Nanobody variants against the toxin RelE

A lone tryptophan, set in a loop just after an aspartate and a glutamate, marks this site on the addiction module toxin RelE. In this account, structures and effects on binding were all computed, and none was measured.

Target sequence: MRVEYDPDFLKQLKKLDVRIRNRFKKVIIIFSKDPNNSVLNNHKLKDEWVGYRSIDVTNDYRAIYEEVKVGNETFAYFSAFGTHEELYSSIN

Starting nanobody, numbered sequentially rather than by an antibody scheme: QVQLQESGGGLVQAGGSLRLSCAASGNIRSIRVMGWYRQAPGKEREFVAAINVDGDTDYADSVKGRFTISRDNAKNTVYLQMNSLKPEDTAVYYCASQPRTYWGQGTQVTVSS

The predicted pose of the binder on its target:
Amino acid sequence: MRVEYDPDFLKQLKKLDVRIRNRFKKVIIIFSKDPNNSVLNNHKLKDEWVGYRSIDVTNDYRAIYEEVKVGNETFAYFSAFGTHEELYSSIN
Amino acid sequence: QVQLQESGGGLVQAGGSLRLSCAASGNIRSIRVMGWYRQAPGKEREFVAAINVDGDTDYADSVKGRFTISRDNAKNTVYLQMNSLKPEDTAVYYCASQPRTYWGQGTQVTVSS
């Protein structure tokens, strides 16, 4: 699976602890070889995230992507990175 | 930067219908998902419905079968058709884009018994 990144995704990633960034580098290698690898917990999202998918990076951090078709090719476009709370918590 | 403007709110009797509109302007080519949230007095803002660029939709369980979200790409506008309205649907309805990133000002919906 070919991967592409939104510029804002890369900015978010750069702000994080080097441990999290290094974990993502390992996770994306696994994803590129097999996006269905069980360690990723790859699944469709619901509600306001309809049409997106999530993979686990750490116990708490998630990377959010969508599949994009260009001609006969499909690639993964990563657009959001955050903790479970940041992505799904209640809004006041 | 994206700006969202809601319209179509108002007062309606229980069992009635309303259609909300949300017009997007600014950097609209970056928008992948638009949706609706609502906030009743003294409650947290809750998800109502969303639609993405591919036309996939999702709804809160409390509105499934009664509300329908749709999109007019030519007008960069998302609609929420609300049927079979109940007093419990009374809230300020907010349009949002790129989940939780851009918000409209809100439009009041009041459902009287």

The tryptophan is the target's W49. At the start, the binder's P99 lay against it and E48, R100 formed a salt bridge with the target's E48, and R32 formed one with the target's E66. Framework residues Y37, R45 and W103 gathered around the target's I91. Each variant was compared with the parent sequence, meaning the best design up to that point.

Variant 1. R32Y+A50I+Y59K ranked worse. Tyrosine could not keep the salt bridge from R32, in CDR1, to the target's E66, while A50 and Y59 in CDR2 had only grazed the target's loop around D47. The variant could not be placed reliably, so the lost charge pair is just one possible cause.

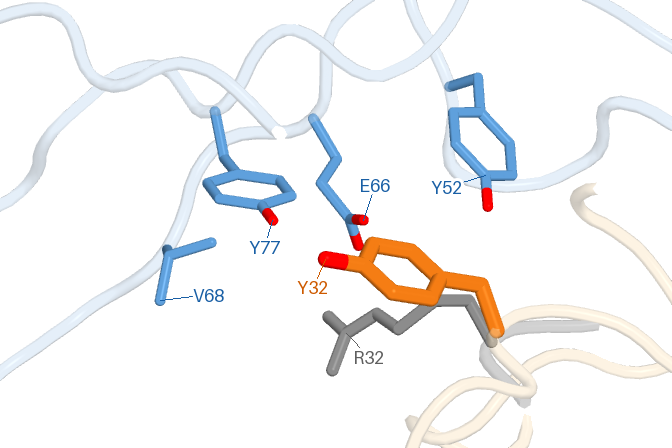
R32Y overlaid on the parent pose near target Y52, E66, V68 and Y77, with the old side chain gray, the new one orange and target residues blue. Each close-up shows one of several predicted models, with close polar atoms joined by dashes; the text goes by what most predictions agree on, which may be fewer bonds.

Variant 2. With R32H+V33Y+D58K, computed binding went down. The substitutions replaced the partner of the target's E66, a valine resting on its Y52, and an aspartate hydrogen-bonded to its D47 backbone. Lysine might have relieved the like-charge repulsion with D47, but no dependable pose emerged to show this.

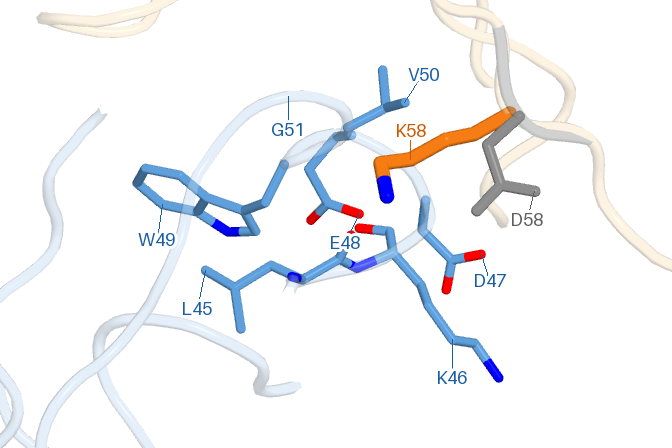
D58K overlaid on the parent pose along target residues L45 to G51.

Variant 3. D58K+P99H+R100F ranked far worse. R100, in CDR3, had paired with the target's E48 and hydrogen-bonded to the backbone of Y88 and S89, neither of which a phenylalanine side chain can do. Its neighbour P99 and D58 changed too, and the new contacts were uncertain.

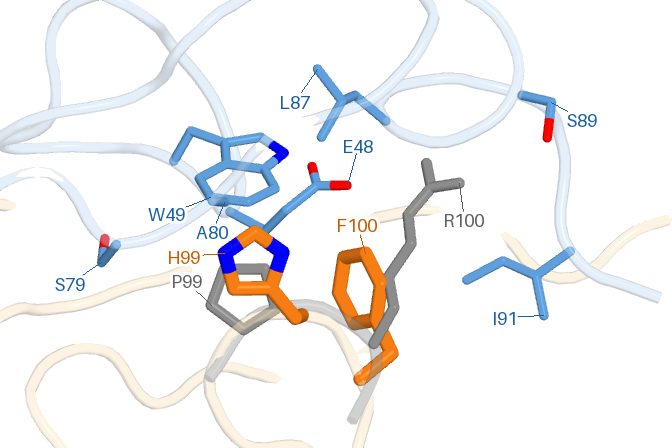
R100F and P99H overlaid on the parent pose near target E48, W49, S89 and I91.

Variant 4. The modelled interface deteriorated sharply with N52E+P99H. N52, in CDR2, had hydrogen-bonded to the target's V50 backbone. Glutamate brought negative charge toward an acidic loop, and histidine may have crowded the target's W49, but without a reliable pose both explanations are conjecture.

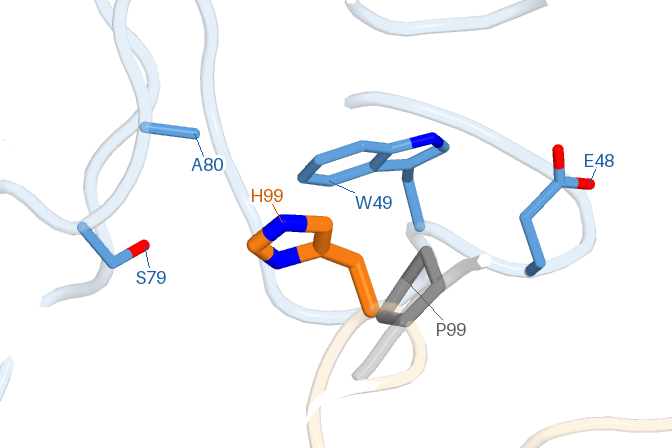
P99H near target E48, W49, S79 and A80.

Variant 5. A50Y+D58H+R100Y also ranked far worse. Rings replaced a small alanine facing the target's D47 and E48, the aspartate bonded to its D47 backbone, and the arginine paired with its E48. Crowding and lost polar bonds were both plausible, though the binder's position was unresolved.

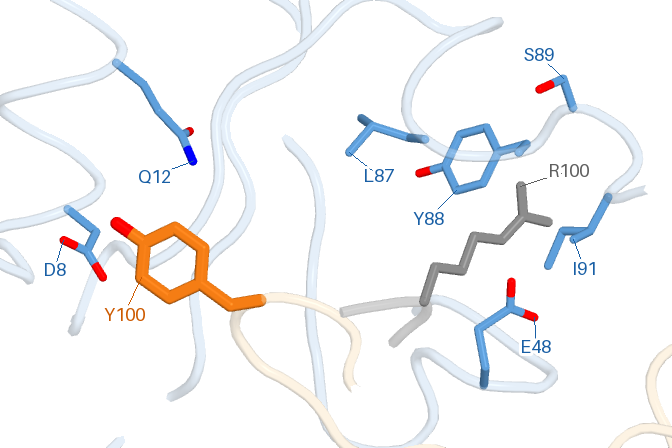
R100Y overlaid on the parent pose near target E48, Y88, S89 and I91.

Variant 6. S30R+V33T improved the modelled interface and became the parent sequence. In CDR1, S30 had made no consistent contact, whereas arginine reached the target's D8 in a salt bridge. Threonine, close to valine in size but carrying a hydroxyl, traded packing on the target's Y52 for a hydrogen bond to its V50 backbone. The binder's N52 and P99 also gained packing, on the target's G51 and Y52 respectively. Either substitution could have driven the gain.

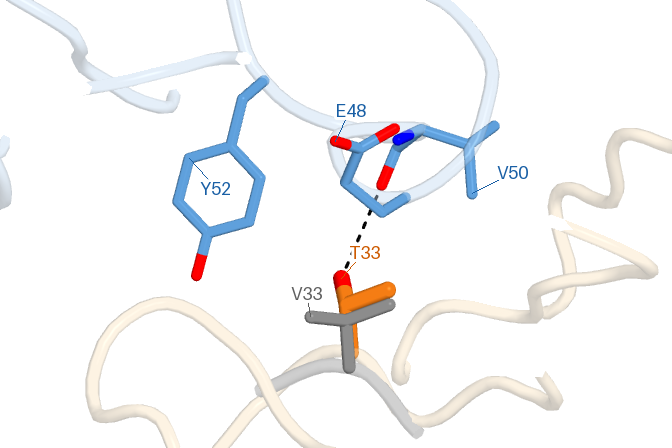
V33T beside target E48, V50 and Y52.

Variant 7. Computed binding fell with Q98K+P99A. In CDR3, Q98 had rested on the target's W49, and lysine instead paired with its D8. Alanine kept proline's contact with W49 and touched E48, but lost the target's Y52 and S79. The new salt bridge apparently did not offset the other changes.

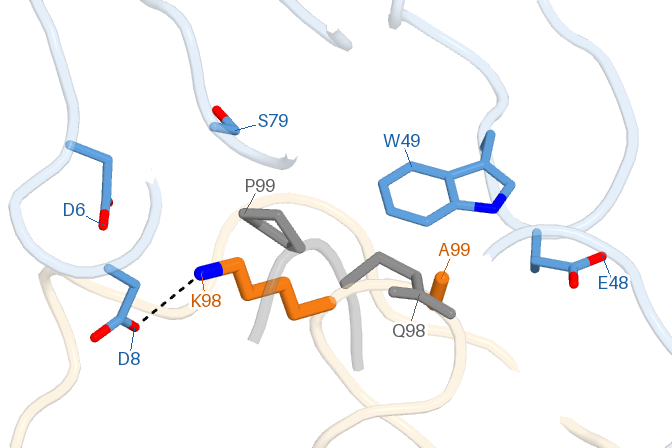
P99A and Q98K near target D8, E48, W49 and S79, with the old binder overlaid on the new pose.

Variant 8. R32H+T57V+T101A ranked worse. Arginine had both packed and paired with the target's E66, which the shorter, mostly neutral histidine only brushed. Binder position 57 remained at the fringe and 101 out of steady contact, making the lost salt bridge the likeliest cause.

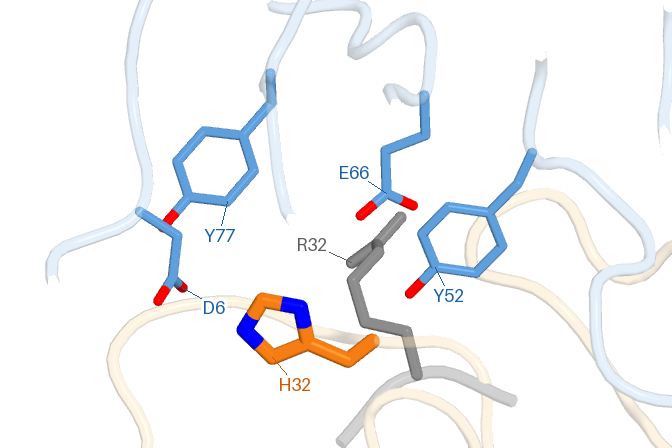
R32H among target D6, Y52, E66 and Y77.

Variant 9. T33R+D58E+Q98D brought a large fall in computed binding. Arginine replaced the compact threonine bonded to the target's V50 backbone, glutamate lengthened an acid already near its D47, and aspartate put a charge beside its W49. No pose was trustworthy enough to separate these effects.

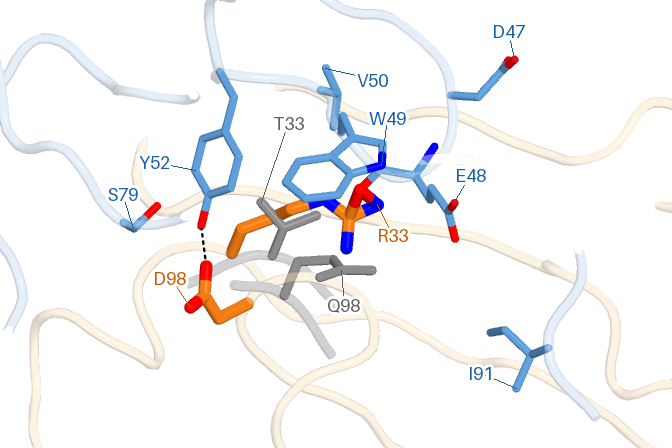
T33R and Q98D near target D47 to V50, Y52 and S79.

Variant 10. N52Y+T57L+R100N ranked far worse. In this parent, R100 paired with the target's D8, a salt bridge that asparagine could not form. Tyrosine also added bulk where N52 had lain against the target's G51, while T57 had been peripheral. The resulting contacts could not be established.

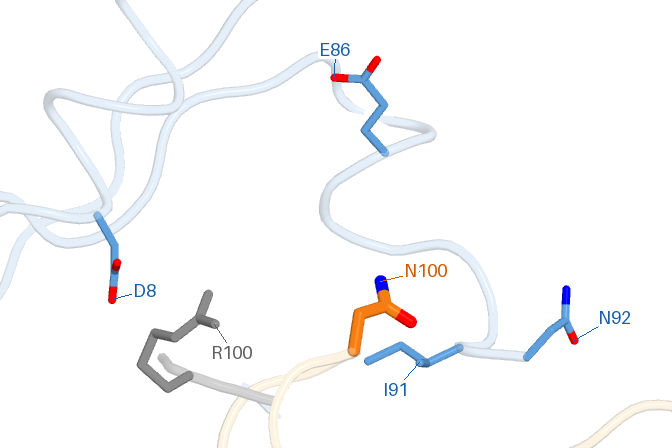
R100N overlaid on the parent pose near target D8, E86, I91 and N92.

Variant 11. R30Q+D56G+Y59F left computed binding about level, and the parent sequence was kept. Glutamine exchanged the salt bridge with the target's D8 for hydrogen bonds to D6 and D8, joined by new bonds from the binder's Q98 and Y102. Neutral donors therefore seemed able to serve this acidic patch. Both CDR2 positions stayed marginal.

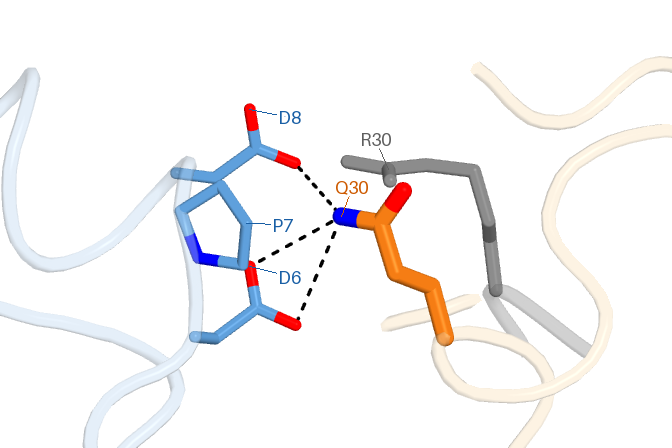
R30Q beside target D6, P7 and D8.

Variant 12. R29F+N52S+P99A ranked far better and was carried forward. R29, in CDR1, had lacked a steady partner, but phenylalanine settled onto the target's V68, F75 and Y77, a hydrophobic strand surface well suited to a ring. Serine only skimmed the target's V50 and G51, and A99 packed on its E48 and W49. The binder's R32 also gained contact with the target's V68. Since P99A had accompanied a decline in variant 7, the new ring was the more likely source of the gain, although it was not tested alone.

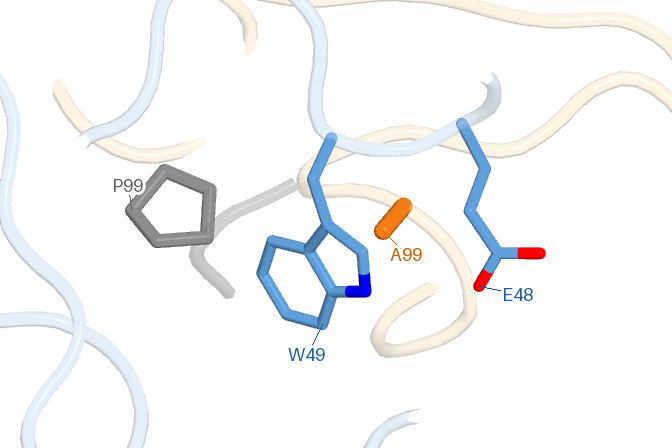
P99A beside target E48 and W49, with the old binder overlaid on the new pose.

Variant 13. Under R32E+A50G+R100L, the modelled interface deteriorated badly. Glutamate reversed the charge facing the target's E66, leucine removed the charge paired with its E48, and glycine gave up the methyl group touching E48. Losing both salt bridges probably mattered, but the pose was too uncertain to tell.

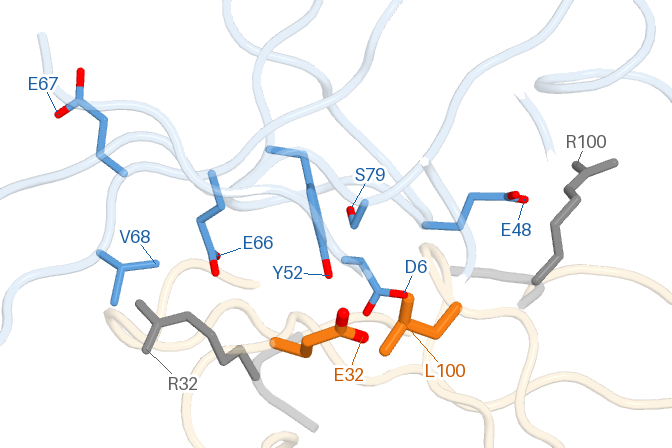
R100L and R32E overlaid on the parent pose near target E48, Y52, E66 and V68.

Variant 14. Q98R+R100G ranked far worse. Glycine lost arginine's salt bridge to the target's E48, its bond to the S89 backbone and its packing on Y88 and I91. R98 moved from the target's Y52 and S79 to E48 and W49 without forming a salt bridge. Framework residues Y37 and E44 lost contacts too, suggesting that R100 had helped hold this side of the interface together.

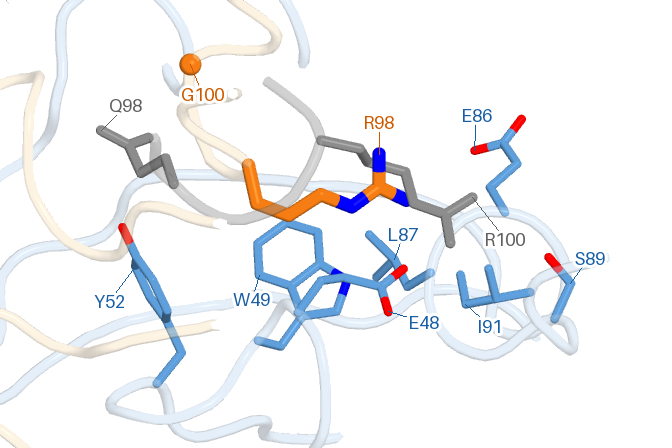
Q98R and R100G near target E48, W49, Y52, S89 and I91.

Variant 15. Computed binding dropped steeply with F29R+A50S+T57Q. Restoring arginine vacated the target's V68, F75 and Y77, and the binder's R32 lost packing on E66 and V68. S50 traded packing on the target's E48 for a bond to its D47 backbone, while Q57 remained peripheral. This supported the inferred value of a ring at binder position 29.

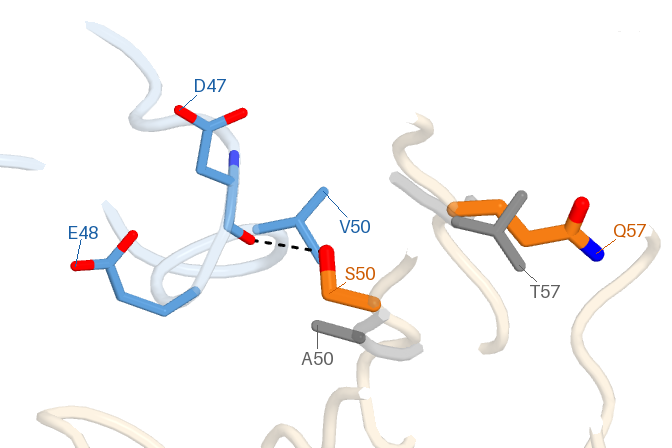
A50S and T57Q beside target D47, E48 and V50.

Variant 16. F29Y+V53I+Y59W ranked better and became the parent sequence. Tyrosine kept the ring on the target's F75 and Y77, though no longer on V68. In CDR2, I53 came just within reach of the target's E66, and W59, like the tyrosine before it, merely grazed D47. The binder's Q98 gained packing on the target's W49, while E44 lost a hydrogen bond to the target's S90. These small shifts did not clearly explain the improvement.

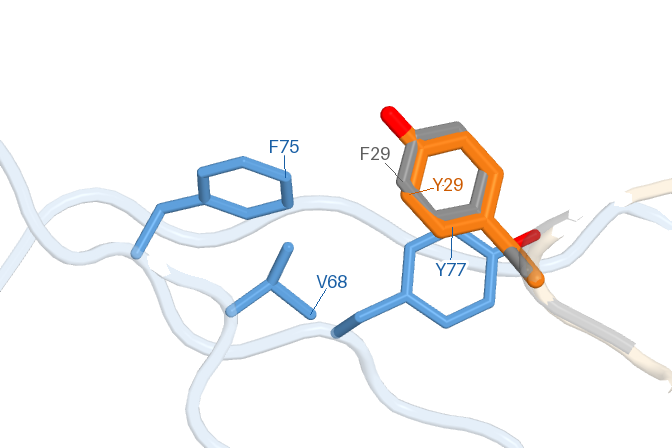
F29Y beside target V68, F75 and Y77.

Variant 16 was the best overall. It carried R29Y+S30R+V33T+N52S+V53I+Y59W+P99A, had a confidently predicted interface and ranked far better than the start.

Final sequence: QVQLQESGGGLVQAGGSLRLSCAASGNIYRIRTMGWYRQAPGKEREFVAAISIDGDTDWADSVKGRFTISRDNAKNTVYLQMNSLKPEDTAVYYCASQARTYWGQGTQVTVSS

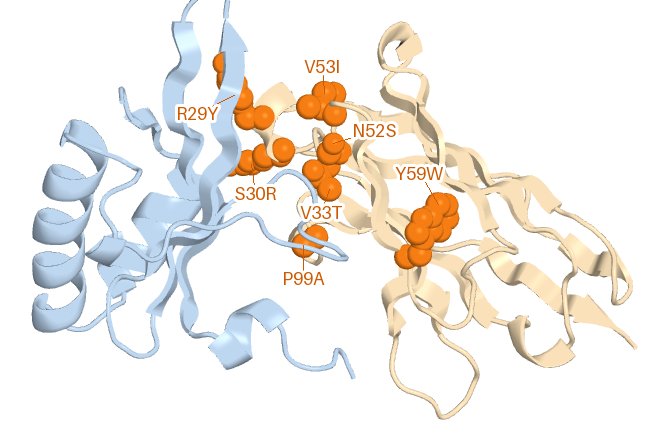
The final complex, with the target pale blue, the binder pale orange and side chains that differ from the start as orange spheres.

For this target, the predictions favor an aromatic ring at binder position 29 against the target's F75 and Y77, with arginines at 32 and 100 facing its E66 and E48. Every variant replacing either arginine ranked worse or far worse, though always alongside other substitutions. The target's D6 and D8 appear to accept arginine or glutamine at binder position 30.

Along the target's W49 loop, the models favor compact binder residues: threonine at 33 to bond with the V50 backbone, alanine at 50, serine or asparagine at 52, and alanine or proline at 99. They also favor keeping the binder's Q98 against W49, D58 at the D47 backbone, and Y37, R45 and W103 around I91. On this evidence, the changes to avoid are removing the arginines at 32 and 100, giving up the ring at 29, and adding bulk or new charges against that loop.